Mutations in a nanobody designed against archaeal RNase P component 2

The nanobody covered a mostly helical surface of archaeal RNase P component 2, where a hydrophobic patch lay between a glutamate and an arginine. All structures and effects on binding were computed rather than measured.

Target sequence: MASKIKKLRLRPSARDRRRYFLVRARNEDVEKAILNYVGILGFARSAYMKVNLDAGDFKLEIGNGYIIGSCLVGSLDEVRAGLALVGIRVERVSGTLRGLKEKK

Starting binder: EVKLVESGGGLVQPGGSLRLSCAASGRTFSSLVMGWYRQTPGKQRDLVAGITPHGTTLYGDSVKGRFTISRDNTKNTVYLQMNSLKPEDTAVYYCAAASLGGSSGDTLAYWGQGTQVTVSS

Modelled complex:
Amino acid sequence: MASKIKKLRLRPSARDRRRYFLVRARNEDVEKAILNYVGILGFARSAYMKVNLDAGDFKLEIGNGYIIGSCLVGSLDEVRAGLALVGIRVERVSGTLRGLKEKK
Amino acid sequence: EVKLVESGGGLVQPGGSLRLSCAASGRTFSSLVMGWYRQTPGKQRDLVAGITPHGTTLYGDSVKGRFTISRDNTKNTVYLQMNSLKPEDTAVYYCAAASLGGSSGDTLAYWGQGTQVTVSS
Repeated sequence: MASKIKKLRLRPSARDRRRYFLVRARNEDVEKAILNYVGILGFARSAYMKVNLDAGDFKLEIGNGYIIGSCLVGSLDEVRAGLALVGIRVERVSGTLRGLKEKK
Repeated sequence: EVKLVESGGGLVQPGGSLRLSCAASGRTFSSLVMGWYRQTPGKQRDLVAGITPHGTTLYGDSVKGRFTISRDNTKNTVYLQMNSLKPEDTAVYYCAAASLGGSSGDTLAYWGQGTQVTVSS
């Protein structure tokens, strides 16, 4: 039996989807880099958030000094650019938190 | 909808200090990106300082080390402490807020009415 889930009924635009990324930095430094590059309006547009690793249904094994950030897909390029200007490398990007895990 | 009301402007001598306040009402204050802009006649508004919901700050180059932005989420208020004021700081100062617009996804910007700061002997 095929799923009756109404996926097409409530489709946000691609710009409403989030991307998750792994970075080696403190959240303050990530936010400052983004804010400095895109300003107040750009920061709000990005919907940047640090992912709380202790809140979900899983914990990612990430190294010391790493955090997971997230932003709307439409802002990912400018977020990466702002981070790059201050030497913060985005190591992985995924449309889901699960996609950031290393395969065992 | 967000309504912003500035206060604390005035006339001050060079080297003096002022503290601007911006009270916000409406949308959840704790989720807003807040900032201060200033404008002199004939020029565009310049960013003075910004602060994220989590307290990360940004300053314009000409005010770094002299101005401090802060927020108090329990009072729905953002502040700008302005020290070591110079005549070049003379401007109308505007409080600003930004958020994503609900279901539309548009970025929304809100502005206060402005408060005059004049630095003159």

Initially, binder V33 in CDR1 lay against target I40, F43 and A44, and framework residue Y37 also met I40. In CDR2, T52, H54 and T56 hydrogen-bonded to target E31, while L58 touched target L35 and N36. In CDR3, A98 met target I40 and L41, and L100 reached target R45 and L72. All mutations were in the binder.

Candidate 1. What A98→L + S103→G produced was tighter predicted binding. In CDR3, leucine kept alanine's contacts with target I40 and L41 and added A44, while position 103 went from no steady contact to grazing target R15 and D16. CDR2 also gained packing against target L35 and a backbone hydrogen bond to K32. Fuller coverage of the patch may have helped, although the mutations were not tested separately. Both were carried forward.

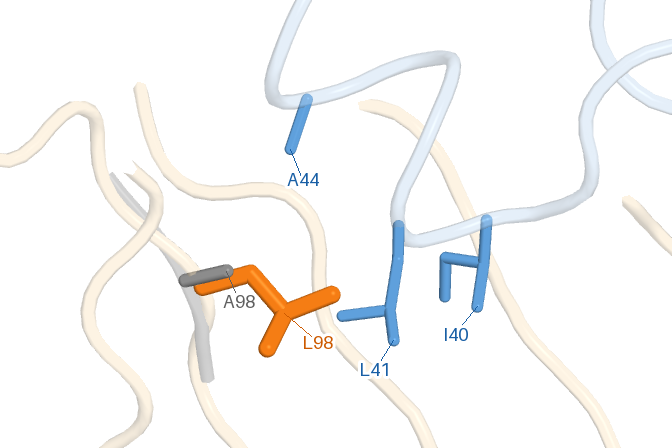
A98→L beside target I40, L41 and A44, with the old binder laid onto the new pose, the old side chain gray, the new one orange and target residues blue. Each close-up shows one of several predicted models, with close polar atoms joined by dashes; the text follows the consensus of the predictions, so the two can differ.

Candidate 2. Once L58→P was made, the modelled interaction was severely undermined. This CDR2 leucine had rested on target L35, N36 and G39, and the variant could not be placed reliably. Proline may have removed that packing and distorted the backbone.

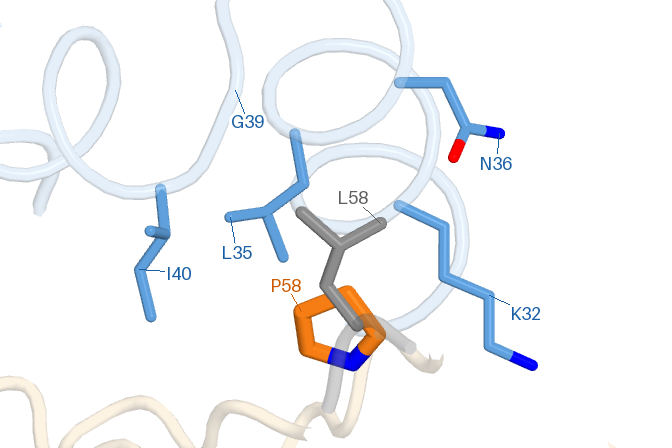
L58→P near target L35, N36 and G39.

Candidate 3. For the complex, T107→V was predicted to be an affinity-enhancing change. The CDR3 threonine had only brushed target L41, A44 and R45, whereas valine packed against A44 and R45 in a shifted pose. Replacing a hydroxyl with a methyl probably suited the alanine and the arginine's nonpolar stem while adding little bulk. The mutation was kept.

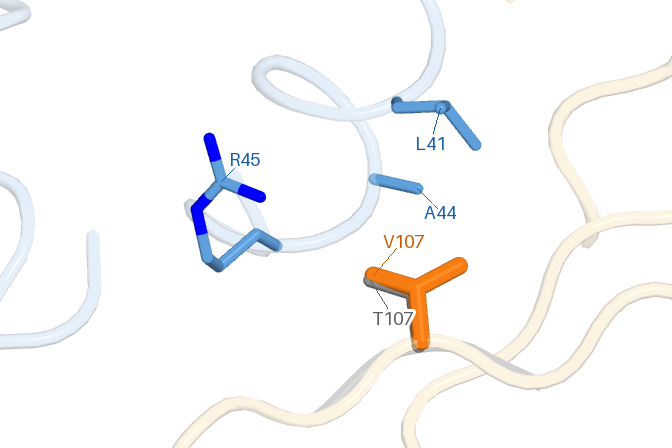
T107→V beside target L41, A44 and R45.

Candidate 4. Against the target, T52→L + L100→E was predicted to perform worse than the running best. In CDR2, position 52 kept its packing but lost its hydrogen bond to target E31, as did H54. In CDR3, glutamate retained the contact with target R45 and added L72 and a backbone hydrogen bond with A44, but lay near target D16. Either the lost bonds or repulsion between the acids could explain the decline.

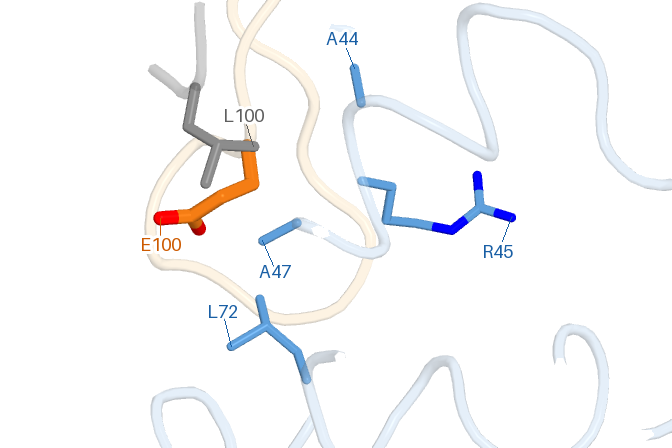
L100→E near target A44, R45 and L72.

Candidate 5. With G50→S + T56→K, the modelled binder appeared to bind far less tightly. In CDR2, G50 had grazed target I40, while T56 had hydrogen-bonded to target E31 and touched K32 and L35. No dependable pose emerged, so crowding by serine and repulsion between lysine and target K32 remained conjectures.

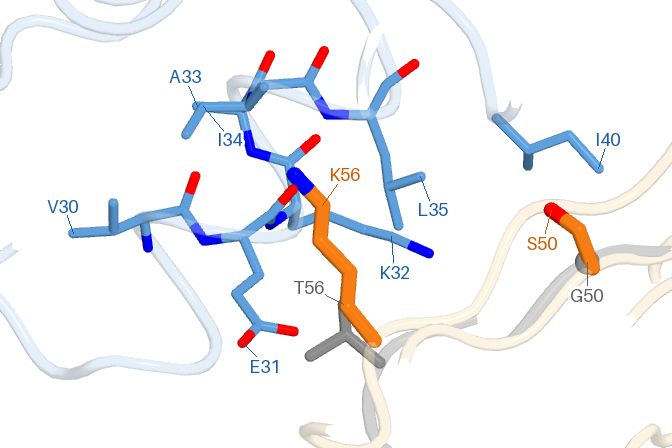
G50→S + T56→K laid onto the earlier pose, near target E31, K32, L35 and I40.

Candidate 6. As a result of L98→A + D106→E, predicted affinity decreased. Alanine lost leucine's contact with target A44, and binder T52 and T56 lost theirs with target L35. Position 106, also in CDR3, made no steady contact in either form. This pointed to the shorter side chain at 98 as the cause, without isolating it.

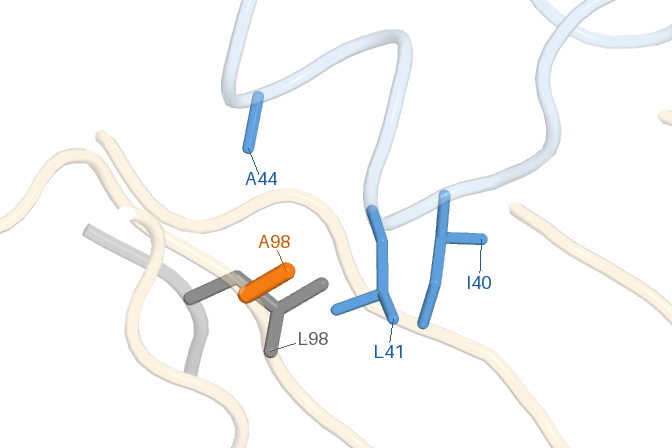
L98→A beside target I40, L41 and A44.

Candidate 7. What T56→H + G105→W produced was much weaker predicted binding. T56 had hydrogen-bonded to target E31, and G105 in CDR3 had skimmed target R45. Either ring might have been too bulky, but the variant's placement was too uncertain to tell.

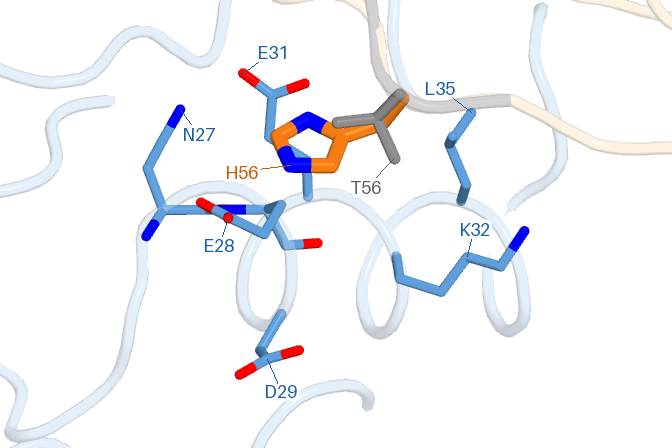
T56→H laid onto the earlier pose, near target E31, K32 and L35.

Candidate 8. Once G50→R was made, the computed interaction was greatly weakened. Glycine had lightly touched target I40, and arginine yielded no reliable complex. A long, charged side chain probably found too little room beside the hydrophobic patch.

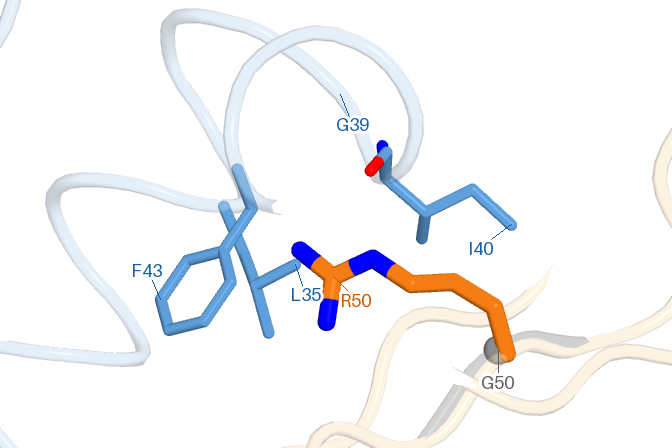
G50→R laid onto the earlier pose, near target L35, I40 and F43.

Candidate 9. For the bound nanobody, L58→R was predicted to be a strongly affinity-reducing change. Leucine had packed against target I40, whereas arginine lay along target L35 and hydrogen-bonded to the backbone of L35 and N36. These bonds apparently did not repay the lost packing and the cost of placing a charge against a nonpolar surface.

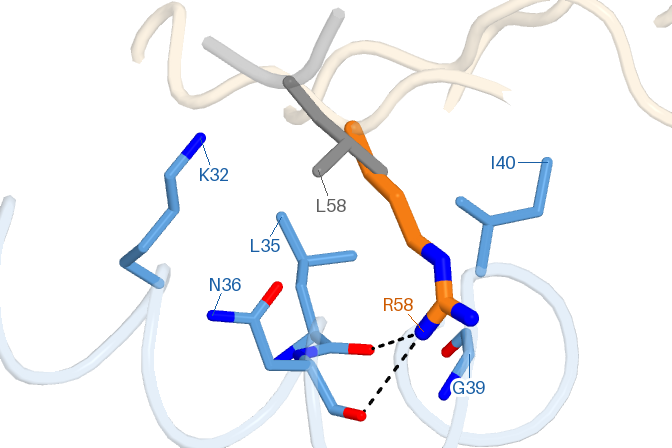
L58→R beside target L35, N36 and I40.

Candidate 10. Against the target, G50→R + T56→S performed far worse than the running best in the prediction. Without a trustworthy pose, the fate of the old contacts with target I40 and E31 was unknown. Serine retained a hydroxyl at 56, and G50→R alone had already been enough for a large loss.

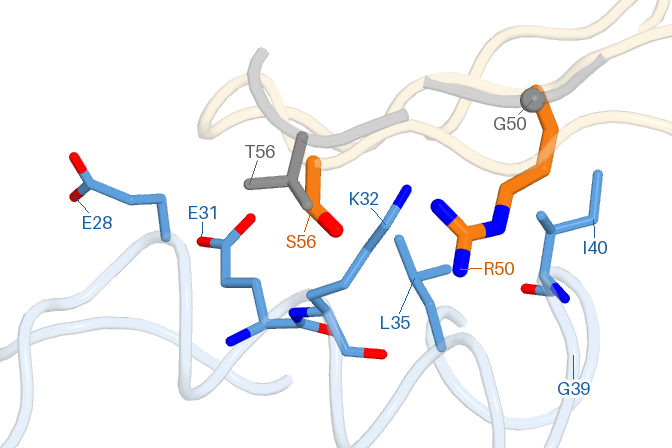
G50→R + T56→S laid onto the earlier pose, near target E31, L35 and I40.

Candidate 11. With L98→V + V107→L, the binder was predicted to bind much less tightly. L107 added target I5 and L41 to valine's contacts with A44 and R45. However, binder positions 98, 37 and 58 all lost their packing on target I40, although V33 gained it. The wider reach of CDR3 may have come at the expense of the fit around that isoleucine.

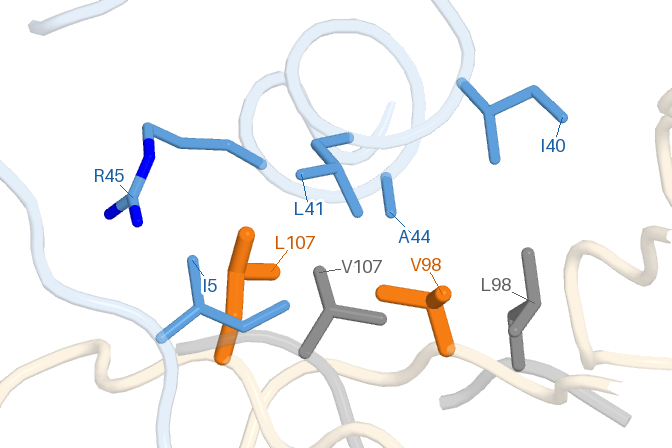
L98→V + V107→L among target I5, I40, L41, A44 and R45.

Candidate 12. As a result of G50→E, computed affinity fell sharply. Glycine had sat at the edge of target I40, and the variant had no well-defined pose. Since both charges had now fared badly here, lack of space was a plausible shared cause.

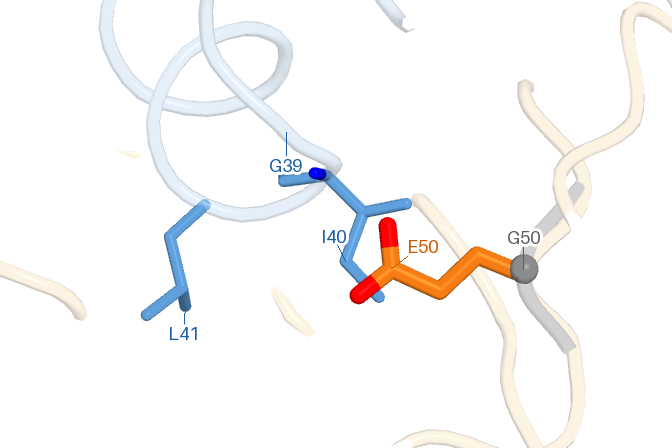
G50→E laid onto the earlier pose, near target G39, I40 and L41.

Candidate 13. What L98→H + A109→K produced was stronger predicted binding. Histidine kept the contact with target I40 but gave up L41 and A44. Position 109, also in CDR3 and previously without a steady contact, now lay against target L41, perhaps through lysine's hydrocarbon stem. Binder V33 gained contact with target I40 as Y37 lost it. The new residues may have shared the surface that leucine had covered, though neither could be credited alone. Both were carried forward.

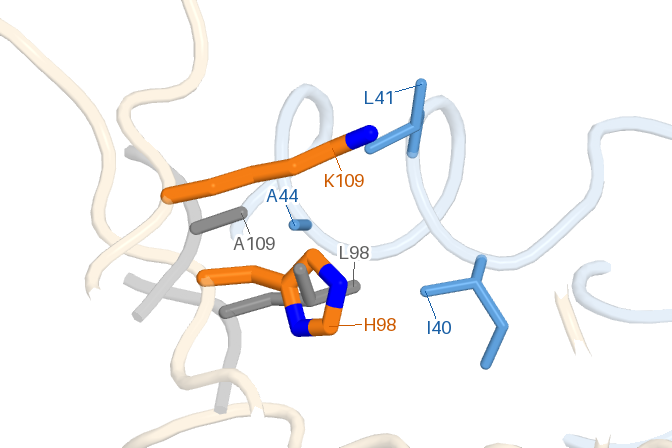
L98→H + A109→K beside target I40, L41 and A44.

Candidate 14. Once H98→W + L100→Y was introduced, the modelled interaction was badly undermined. Tryptophan still met target I40, but binder V33 no longer did, and tyrosine touched target L72 instead of R45. The larger rings may have disturbed the seating of CDR3, although these modest contact changes did not fully explain so large a loss.

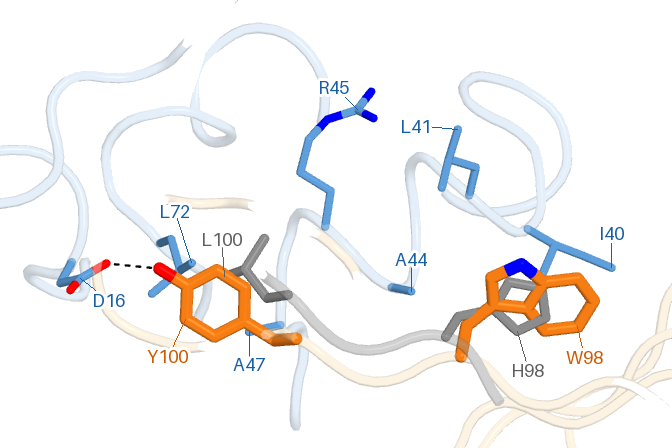
H98→W + L100→Y near target I40, R45 and L72.

Candidate 15. For the complex, M34→L + K109→E was computed to be an affinity-reducing change. Position 34 in CDR1 went from no steady contact to brushing target I40, and glutamate touched target L41 as lysine had. The pose shifted, but the contacts offered no clear explanation.

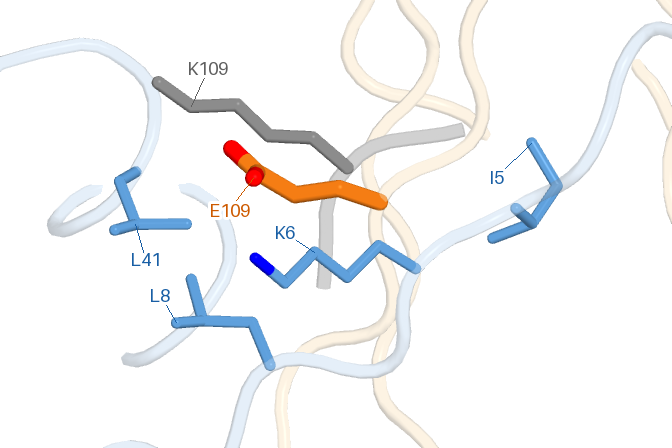
K109→E near target K6, L8 and L41, with the old binder laid onto the new pose.

Candidate 16. Against the target, G50→L was predicted to perform far worse than the running best. Where glycine had only grazed target I40, leucine packed against L35 and I40. Yet binder V33 and L58 both lost I40, and H54 exchanged its hydrogen bond to target E31 for one to the backbone of target K50. Even a nonpolar side chain seemed to displace its neighbours here.

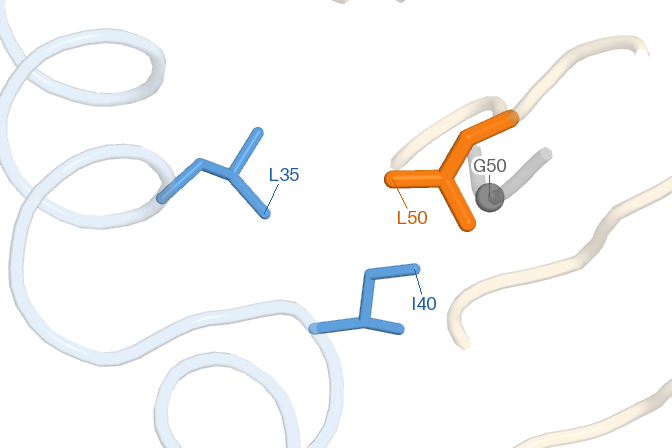
G50→L beside target L35 and I40.

Candidate 17. With V33→D + G102→A, the modelled binder appeared to bind far more weakly. V33 had lain against target I40, F43 and A44, whereas G102 in CDR3 had no steady contact. No reliable pose was found. A carboxylate facing the hydrophobic patch was the likelier cause, though it was not tested alone.

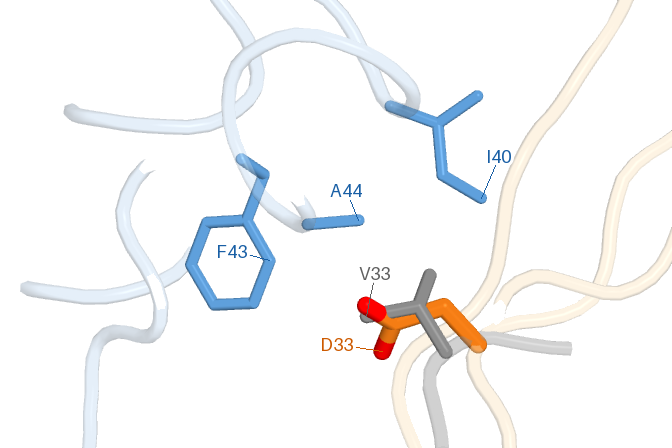
V33→D beside target I40, F43 and A44.

Candidate 13 was the best overall. It carried A98→H + S103→G + T107→V + A109→K, had a confidently modelled interface and was predicted to bind far better than the start.

Final binder: EVKLVESGGGLVQPGGSLRLSCAASGRTFSSLVMGWYRQTPGKQRDLVAGITPHGTTLYGDSVKGRFTISRDNTKNTVYLQMNSLKPEDTAVYYCAAHSLGGGSGDVLKYWGQGTQVTVSS

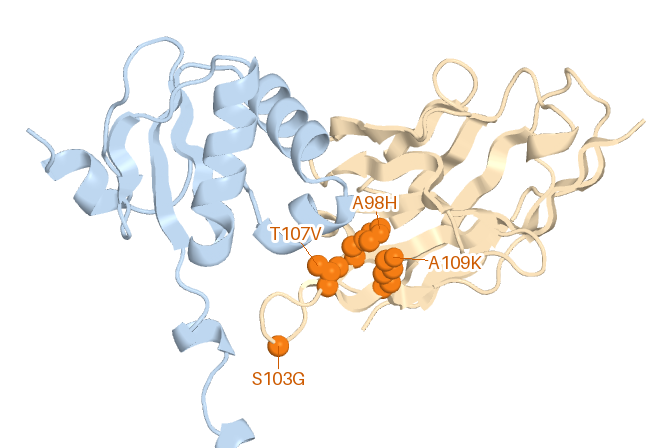
The final complex, with the target pale blue, the binder pale orange and side chains that differ from the start shown as orange spheres.

The predictions favored nonpolar binder side chains on the hydrophobic patch: V33 against target I40, F43 and A44, with L58 and framework L47 also meeting I40. Beside them, the best design retained T52, H54 and T56 as hydrogen-bond partners for target E31. In CDR3, the predictions favored a compact valine at 107 against target A44 and R45, with L100 also on R45, and the pair H98 and K109 covering target I40 and L41. They disfavored every tested replacement of binder G50, and proline or arginine at 58. On the less certain evidence of paired mutations, they also disfavored acids at 33 and 100, loss of the hydroxyls at 52 and 56, and large aromatic residues in CDR3.